User: What surface does this nanobody cover on its target, dynein light chain from Sphaeropleales?

Target sequence: MASGVELRKAVIKNADMSEEMQADAVDCATQALEKYNIEKDIAAYIKKEFDKKYNPTWHCIVGRNFGSYVTHETKHFIYFYLGQVAILLFKSG

Starting nanobody: QVQLVESGGGLVQAGGSLRLSCAASGSGFSIYPVGWYRQAPGKQRELVAAITPLGSAKYADSVKGRFTLSRDNAKNTVYLQMNSLKPEDTAVYYCNVMSEGGYWGQGTQVTVSS

In silico complex, binder last:
């Protein structure tokens, strides 16, 4: 069993989102990756937390290699990597 | 780019305490995770504590219960409170912001005498 702490590099690829909300997205994704191994469960966790904190309706996609093209509410979009996992999170609804 | 300056190291007897600071300059500090690392002579640099942007901290087993990591995003600073220090904690301590293109400072020396 590996002991100790793990820290993943965060890389913001594209964001239309307040700095406070971006910090929350990185923090929330970190928690999701600690709890879940399956990409759909990671996405569900992040989406549900953002619906709760910032109101519906959020959408989240988690993977390693995907294309995307979405329409989002102003100031409610982030696309980032946490380690090697890509995370797209946006509000549209 | 984020530049980092570690401080607060020194010589302390076993069982003692030190508080390290890592002050950042530049933009974007508040949205990135931060790690504290240490490197003893002849050893590889190891991560001992990490903190998320909103303050959730994790620790290596070797320091859990003795070290506490916190951050003050308004001051662009993280703090490592080190209690119950042991000779094996002797090392140069570095902080690093986990962003694209993150940097290492000079570190701060911690020496724990028996």

Model: It covers the target's N-terminal loop, the short strand that follows, and one face of a helix where acidic residues flank the hydrophobic A23 and V26. Numbering is sequential along each chain and follows no antibody scheme. Every structure and binding effect discussed here is a computed prediction, not a measurement.

User: What does P53→K do in the nanobody's CDR2?

Model: The predicted effect is strongly negative. The proline rests against target A23, V26 and D27, whereas the lysine variant has no reliable pose. A long, charged side chain may fit this partly hydrophobic spot poorly, even with acids nearby.

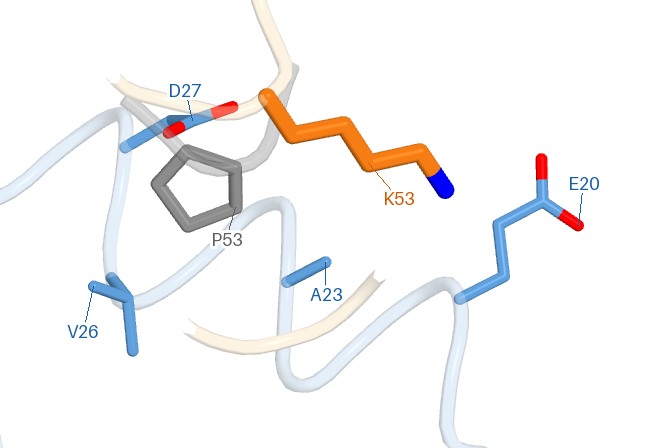
P53→K near target A23, V26 and D27, with the old side chain gray, the new one orange and target residues blue. Throughout, dashed lines are the polar contacts of just the one model drawn; the discussion ignores those that don't recur across predictions.

User: And the opposite charge, P53→E?

Model: It also scores far below the starting design, with no convincing placement. Glutamate could be repelled by target D27, but since both charges fare badly, losing the proline is the simpler explanation.

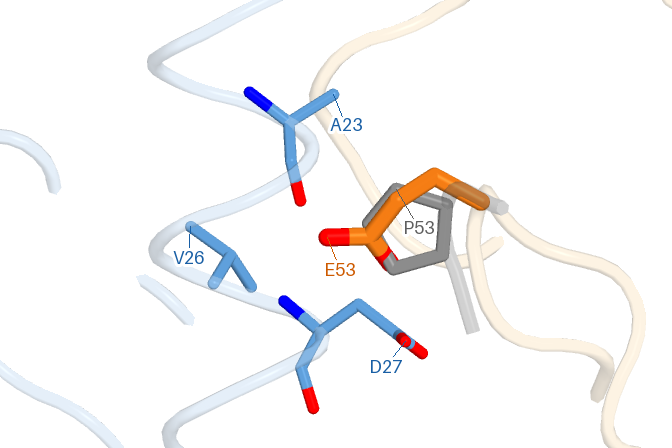
P53→E beside target A23, V26 and D27.

User: How does G28→D/L54→Y/S99→L fare?

Model: It is computed to be highly unfavorable, and its binding position is uncertain. Binder L54 normally lies against target A23, D24 and D27, with a backbone hydrogen bond to D27. Binder G28 only grazes target E19, as S99 does target K9 and A10. The bulkier tyrosine might disrupt the helix contact, but any of the mutations could be responsible.

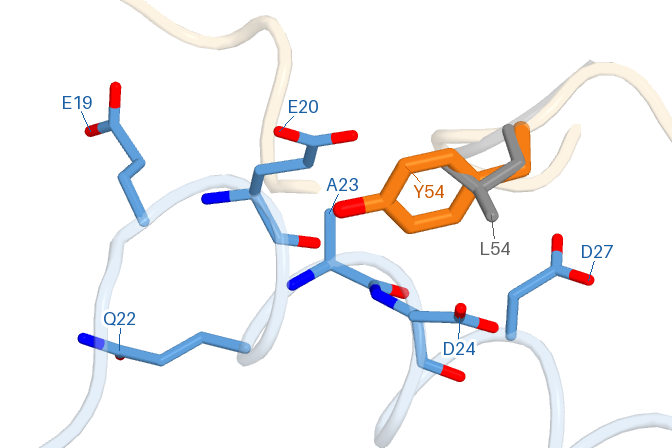
L54→Y near target A23, D24 and D27, with the designs superimposed.

User: What about a hydrophobic replacement, P53→I?

Model: This scores far below the starting design too, and no dependable pose emerges. Hydrophobicity alone seems insufficient against target A23 and V26. Proline's compact ring, or the way it restrains the CDR2 backbone, probably matters.

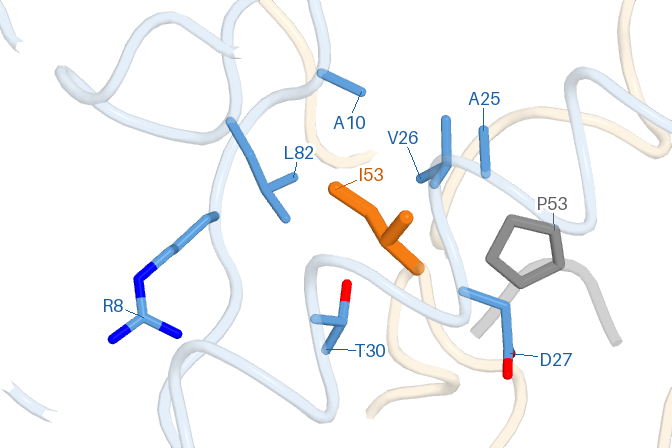
P53→I near target V26, D27 and T30, with the designs superimposed.

User: What happens with I31→T/G55→D?

Model: The predicted effect is large and negative, leaving the complex poorly defined. Binder I31 sits against target E19 and A23, and threonine offers less hydrophobic surface. Binder G55 skims target D27, so aspartate could bring like charges together. This trial cannot separate those possibilities.

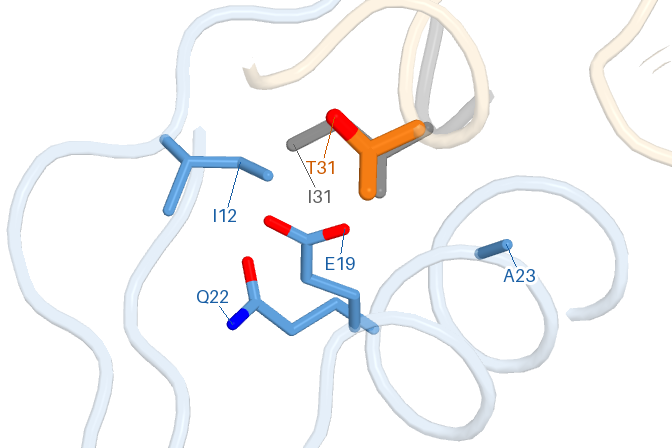
I31→T among target I12, E19, Q22 and A23.

User: And I31→K/P53→Y?

Model: The pair is computed to be very unfavorable, again without a trustworthy pose. It replaces two binder side chains that meet target A23. Losing the proline could suffice, given the earlier trials, so this says little about lysine at 31.

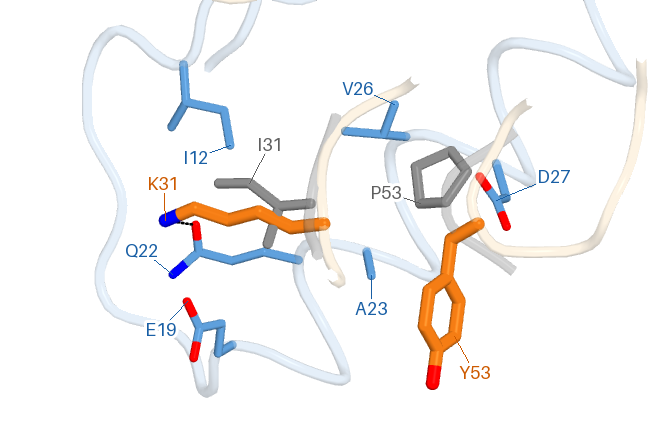
I31→K/P53→Y near target E19, A23, V26 and D27.

User: How does G35→I/T52→S compare?

Model: It scores well below the starting design and cannot be placed reliably. Binder T52 hydrogen-bonds to target D27 and leans on D27 and T30. Serine keeps the hydroxyl but drops the methyl. Meanwhile, isoleucine adds bulk where binder G35 just reaches target L7. Either lost packing or crowding could be the cause.

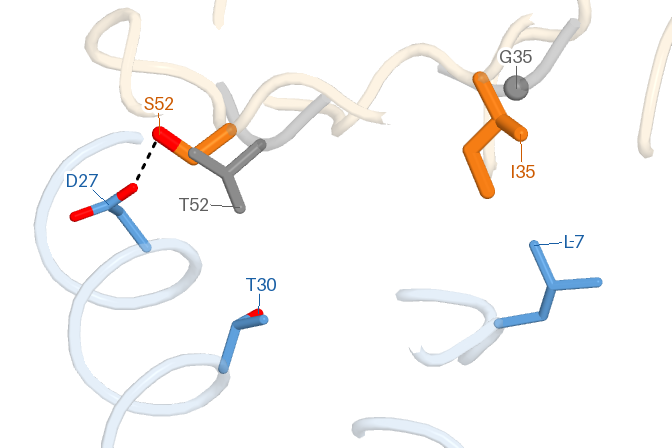
G35→I/T52→S with target L7, D27 and T30.

User: What does G28→R/M98→Y do?

Model: The pair is computed to be favorable and becomes the working design. In CDR3, methionine packs against target L7 and K9, while tyrosine packs against L7 and R8. Both make a backbone hydrogen bond with target A10. Arginine, like the glycine before it, only brushes target E19. Elsewhere, binder L47 loses its packing on target L7, and T52 its packing on D27. The aromatic ring may suit the target's loop, and the positive charge its acidic helix, but neither mutation is tested alone.

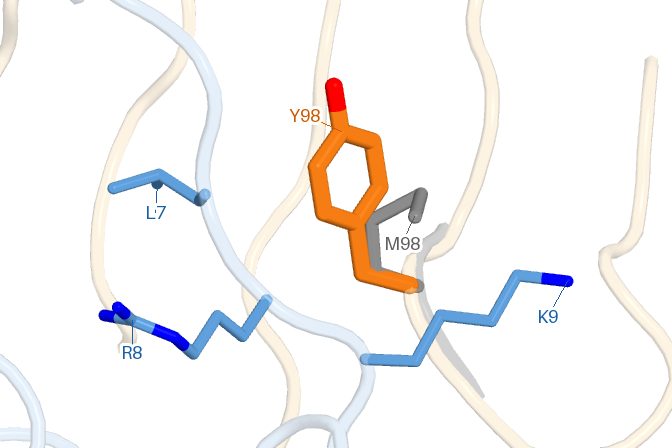
M98→Y beside target L7, R8 and K9.

User: What about S30→G in CDR1?

Model: It scores above the working design and is carried forward. Serine hydrogen-bonds to target E19, whereas glycine makes only faint contact with target A23, so the contacts do not explain the gain. Glycine may let the loop settle more comfortably, and an exposed hydrogen bond can be worth little when water competes for it.

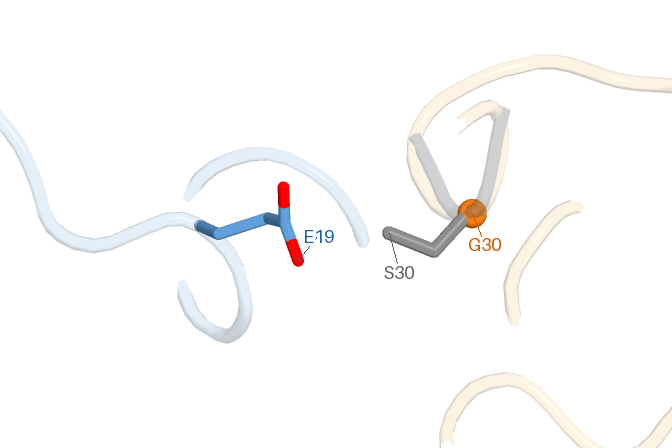
S30→G near target E19.

User: And P33→G/S56→G?

Model: The predicted effect is roughly neutral, so neither mutation is kept. Binder P33 packs against target L7 and V26, while glycine scarcely reaches L7. Binder position 56 loses its light touch on target D27, and Y98 gains packing against target E6. These shifts may offset one another.

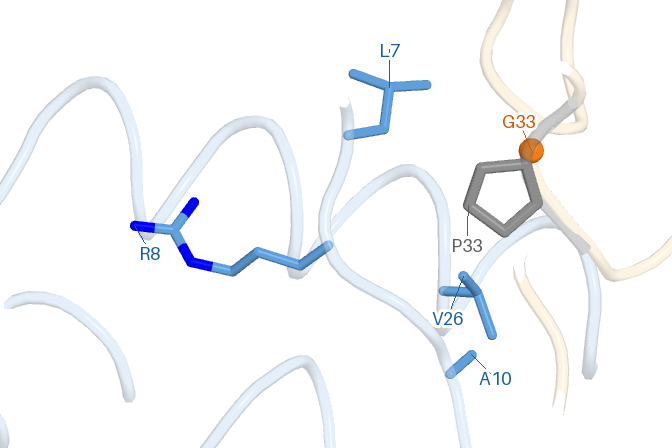
P33→G near target L7, R8, A10 and V26.

User: What comes of P33→G/G101→D/G102→F?

Model: The predicted effect is positive, and all three enter the working design. Glycine at 33 again gives up the proline's packing, and binder positions 101 and 102 have no consistent target contact before or after. The gains lie elsewhere: binder A50 packs against target V5, T52 packs against target L7, and Y98 hydrogen-bonds to target E6. Removing the proline may make room for the target's loop, while the other mutations may reshape CDR3. None can be credited individually.

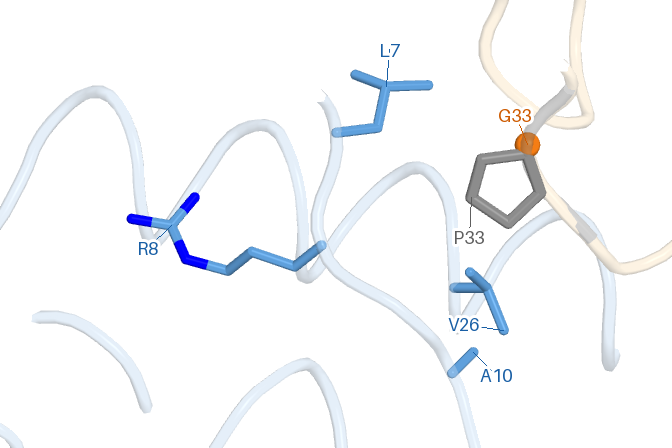
P33→G with target L7, R8, A10 and V26.

User: How does Y32→D/G55→R/S99→T do?

Model: It scores far below the working design, with no credible pose. Binder Y32 covers target A10, a small hydrophobic residue that aspartate is unlikely to suit. However, the mutations at 55 and 99, which lie at the edge of target D27 and of K9 and A10 respectively, could also contribute.

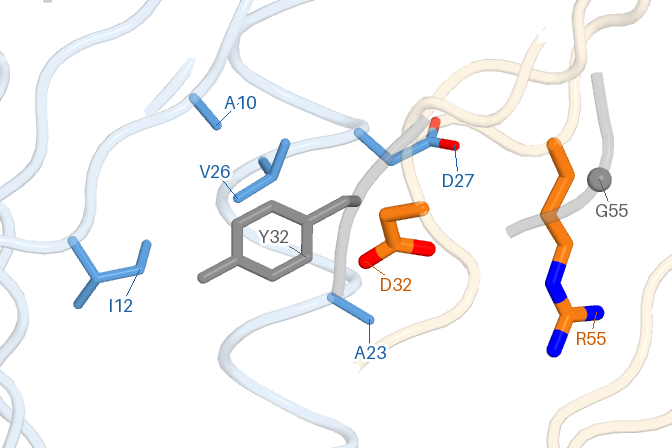
Y32→D/G55→R near target A10, I12, A23, V26 and D27, with the designs superimposed.

User: And R28→G/Y32→L/G55→F?

Model: This is computed to be strongly unfavorable, and the nanobody adopts a different pose. In the working design, R28 now forms a salt bridge with target E19, whereas glycine has no stable contact. Binder position 32 leaves target A10, and its leucine meets target E39 and R64, with a backbone hydrogen bond to N37. Binder position 55 goes from grazing target D27 to grazing V5. The new contacts apparently do not make up for the original arrangement, though which mutation drives the shift is unclear.

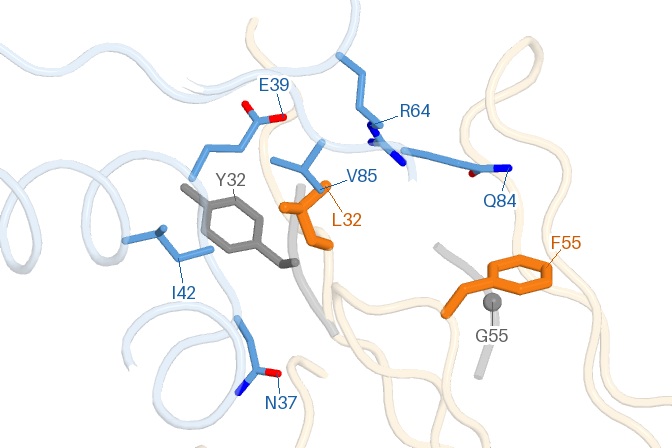
Y32→L/G55→F near target N37, E39 and R64, with the designs superimposed.

User: What does S99→Q do by itself?

Model: Its predicted effect is sharply negative, and the pose becomes unreliable. Binder S99 has only marginal contact with target K9 and A10, which does not account for so large a loss. A bigger side chain might disturb the neighboring backbone bond between binder Y98 and target A10. That would also fit the leucine and threonine variants, although those carry other mutations.

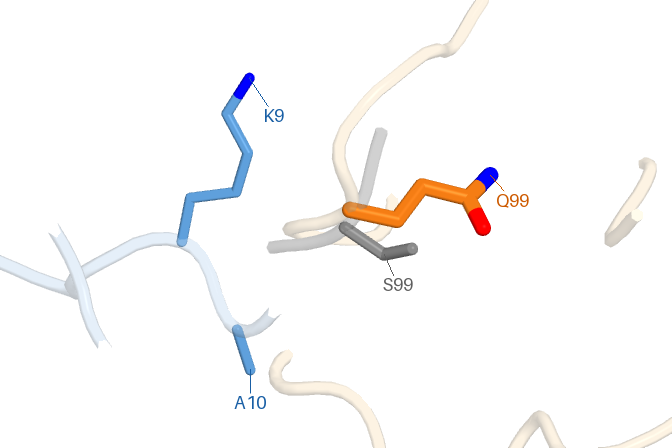
S99→Q beside target K9 and A10.

User: How about L54→K/Y59→F/E100→V?

Model: The combination scores far below the working design and has no well-defined pose. It replaces binder L54 on the target helix, E100 against target V11, and Y59, which lightly touches target V5. Lysine might seem a match for target D24 and D27, but leucine's fit against A23 may matter more. The trial does not isolate that effect.

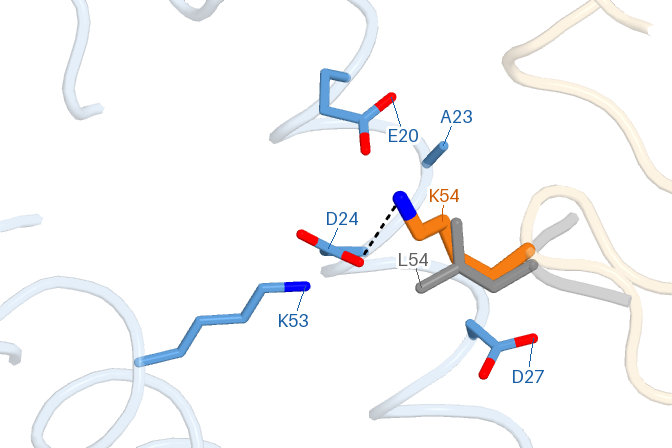
L54→K near target E20, A23, D24 and D27.

User: What happens with L54→G/Y98→Q/F102→D?

Model: It is computed to be highly unfavorable. Glycine at 54 keeps the backbone hydrogen bond to target D27 but loses leucine's packing on the helix. Glutamine at 98 retains only the packing against target L7, losing contact with E6 and R8 and the backbone bond to A10. Aspartate at 102 just reaches target K9, where phenylalanine has no steady contact. Binder A50 also loses its packing on target V5, and P53 its packing on D27. Thinning the contacts on both helix and loop plausibly explains the drop.

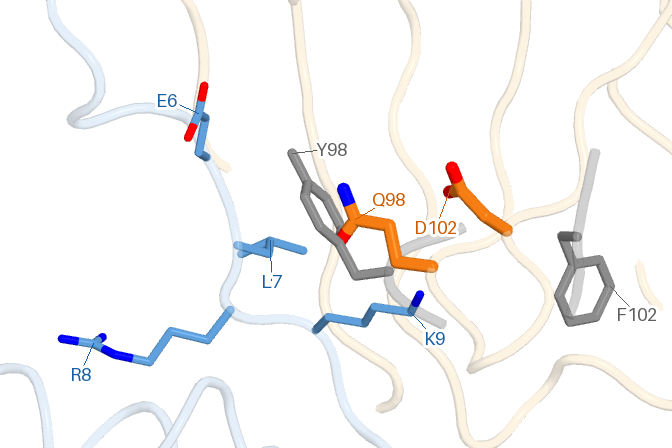
Y98→Q/F102→D near target E6, L7, R8 and K9.

User: Which design is best overall?

Model: The working design, carrying G28→R/S30→G/P33→G/M98→Y/G101→D/G102→F. It scores far above the start, and its interface is predicted with confidence.

Its sequence: QVQLVESGGGLVQAGGSLRLSCAASGSRFGIYGVGWYRQAPGKQRELVAAITPLGSAKYADSVKGRFTLSRDNAKNTVYLQMNSLKPEDTAVYYCNVYSEDFYWGQGTQVTVSS

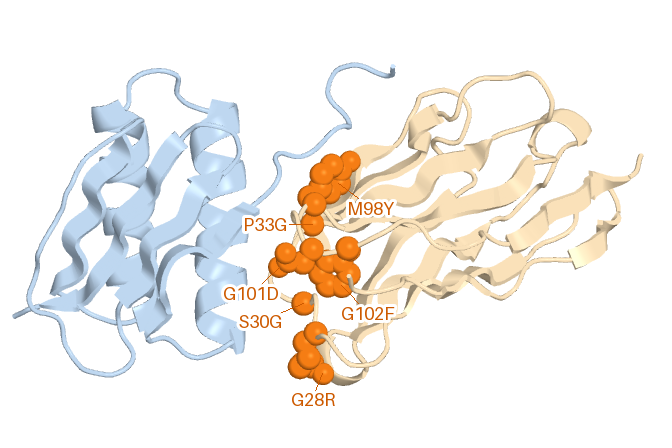
The final complex, with the target pale blue, the binder pale orange and side chains that differ from the start as orange spheres.

User: What does this target want from a binder?

Model: On the helix, the predictions favor compact, largely hydrophobic side chains around target A23 and V26. Binder P53 has the clearest support, with I31 and L54 packing alongside it. Polar contacts surround them: the T52 hydroxyl and L54 backbone bond to target D27, while R28 and K58 form salt bridges with target E19 and E34.

Along the loop and strand, the predictions favor an aromatic residue at binder position 98, lying against target E6, L7 and R8 with its backbone bonded to A10. Binder L47 and A50 cover target V5, Y32 covers A10, and E100 meets V11. Glycine is favored over serine at binder position 30, and is accommodated at 33.

The predictions argue most directly against replacing P53 or enlarging S99 to glutamine. Changing binder I31, Y32, G55 or L54, or removing the ring at 98, also looks risky, although that evidence comes only from combined mutations.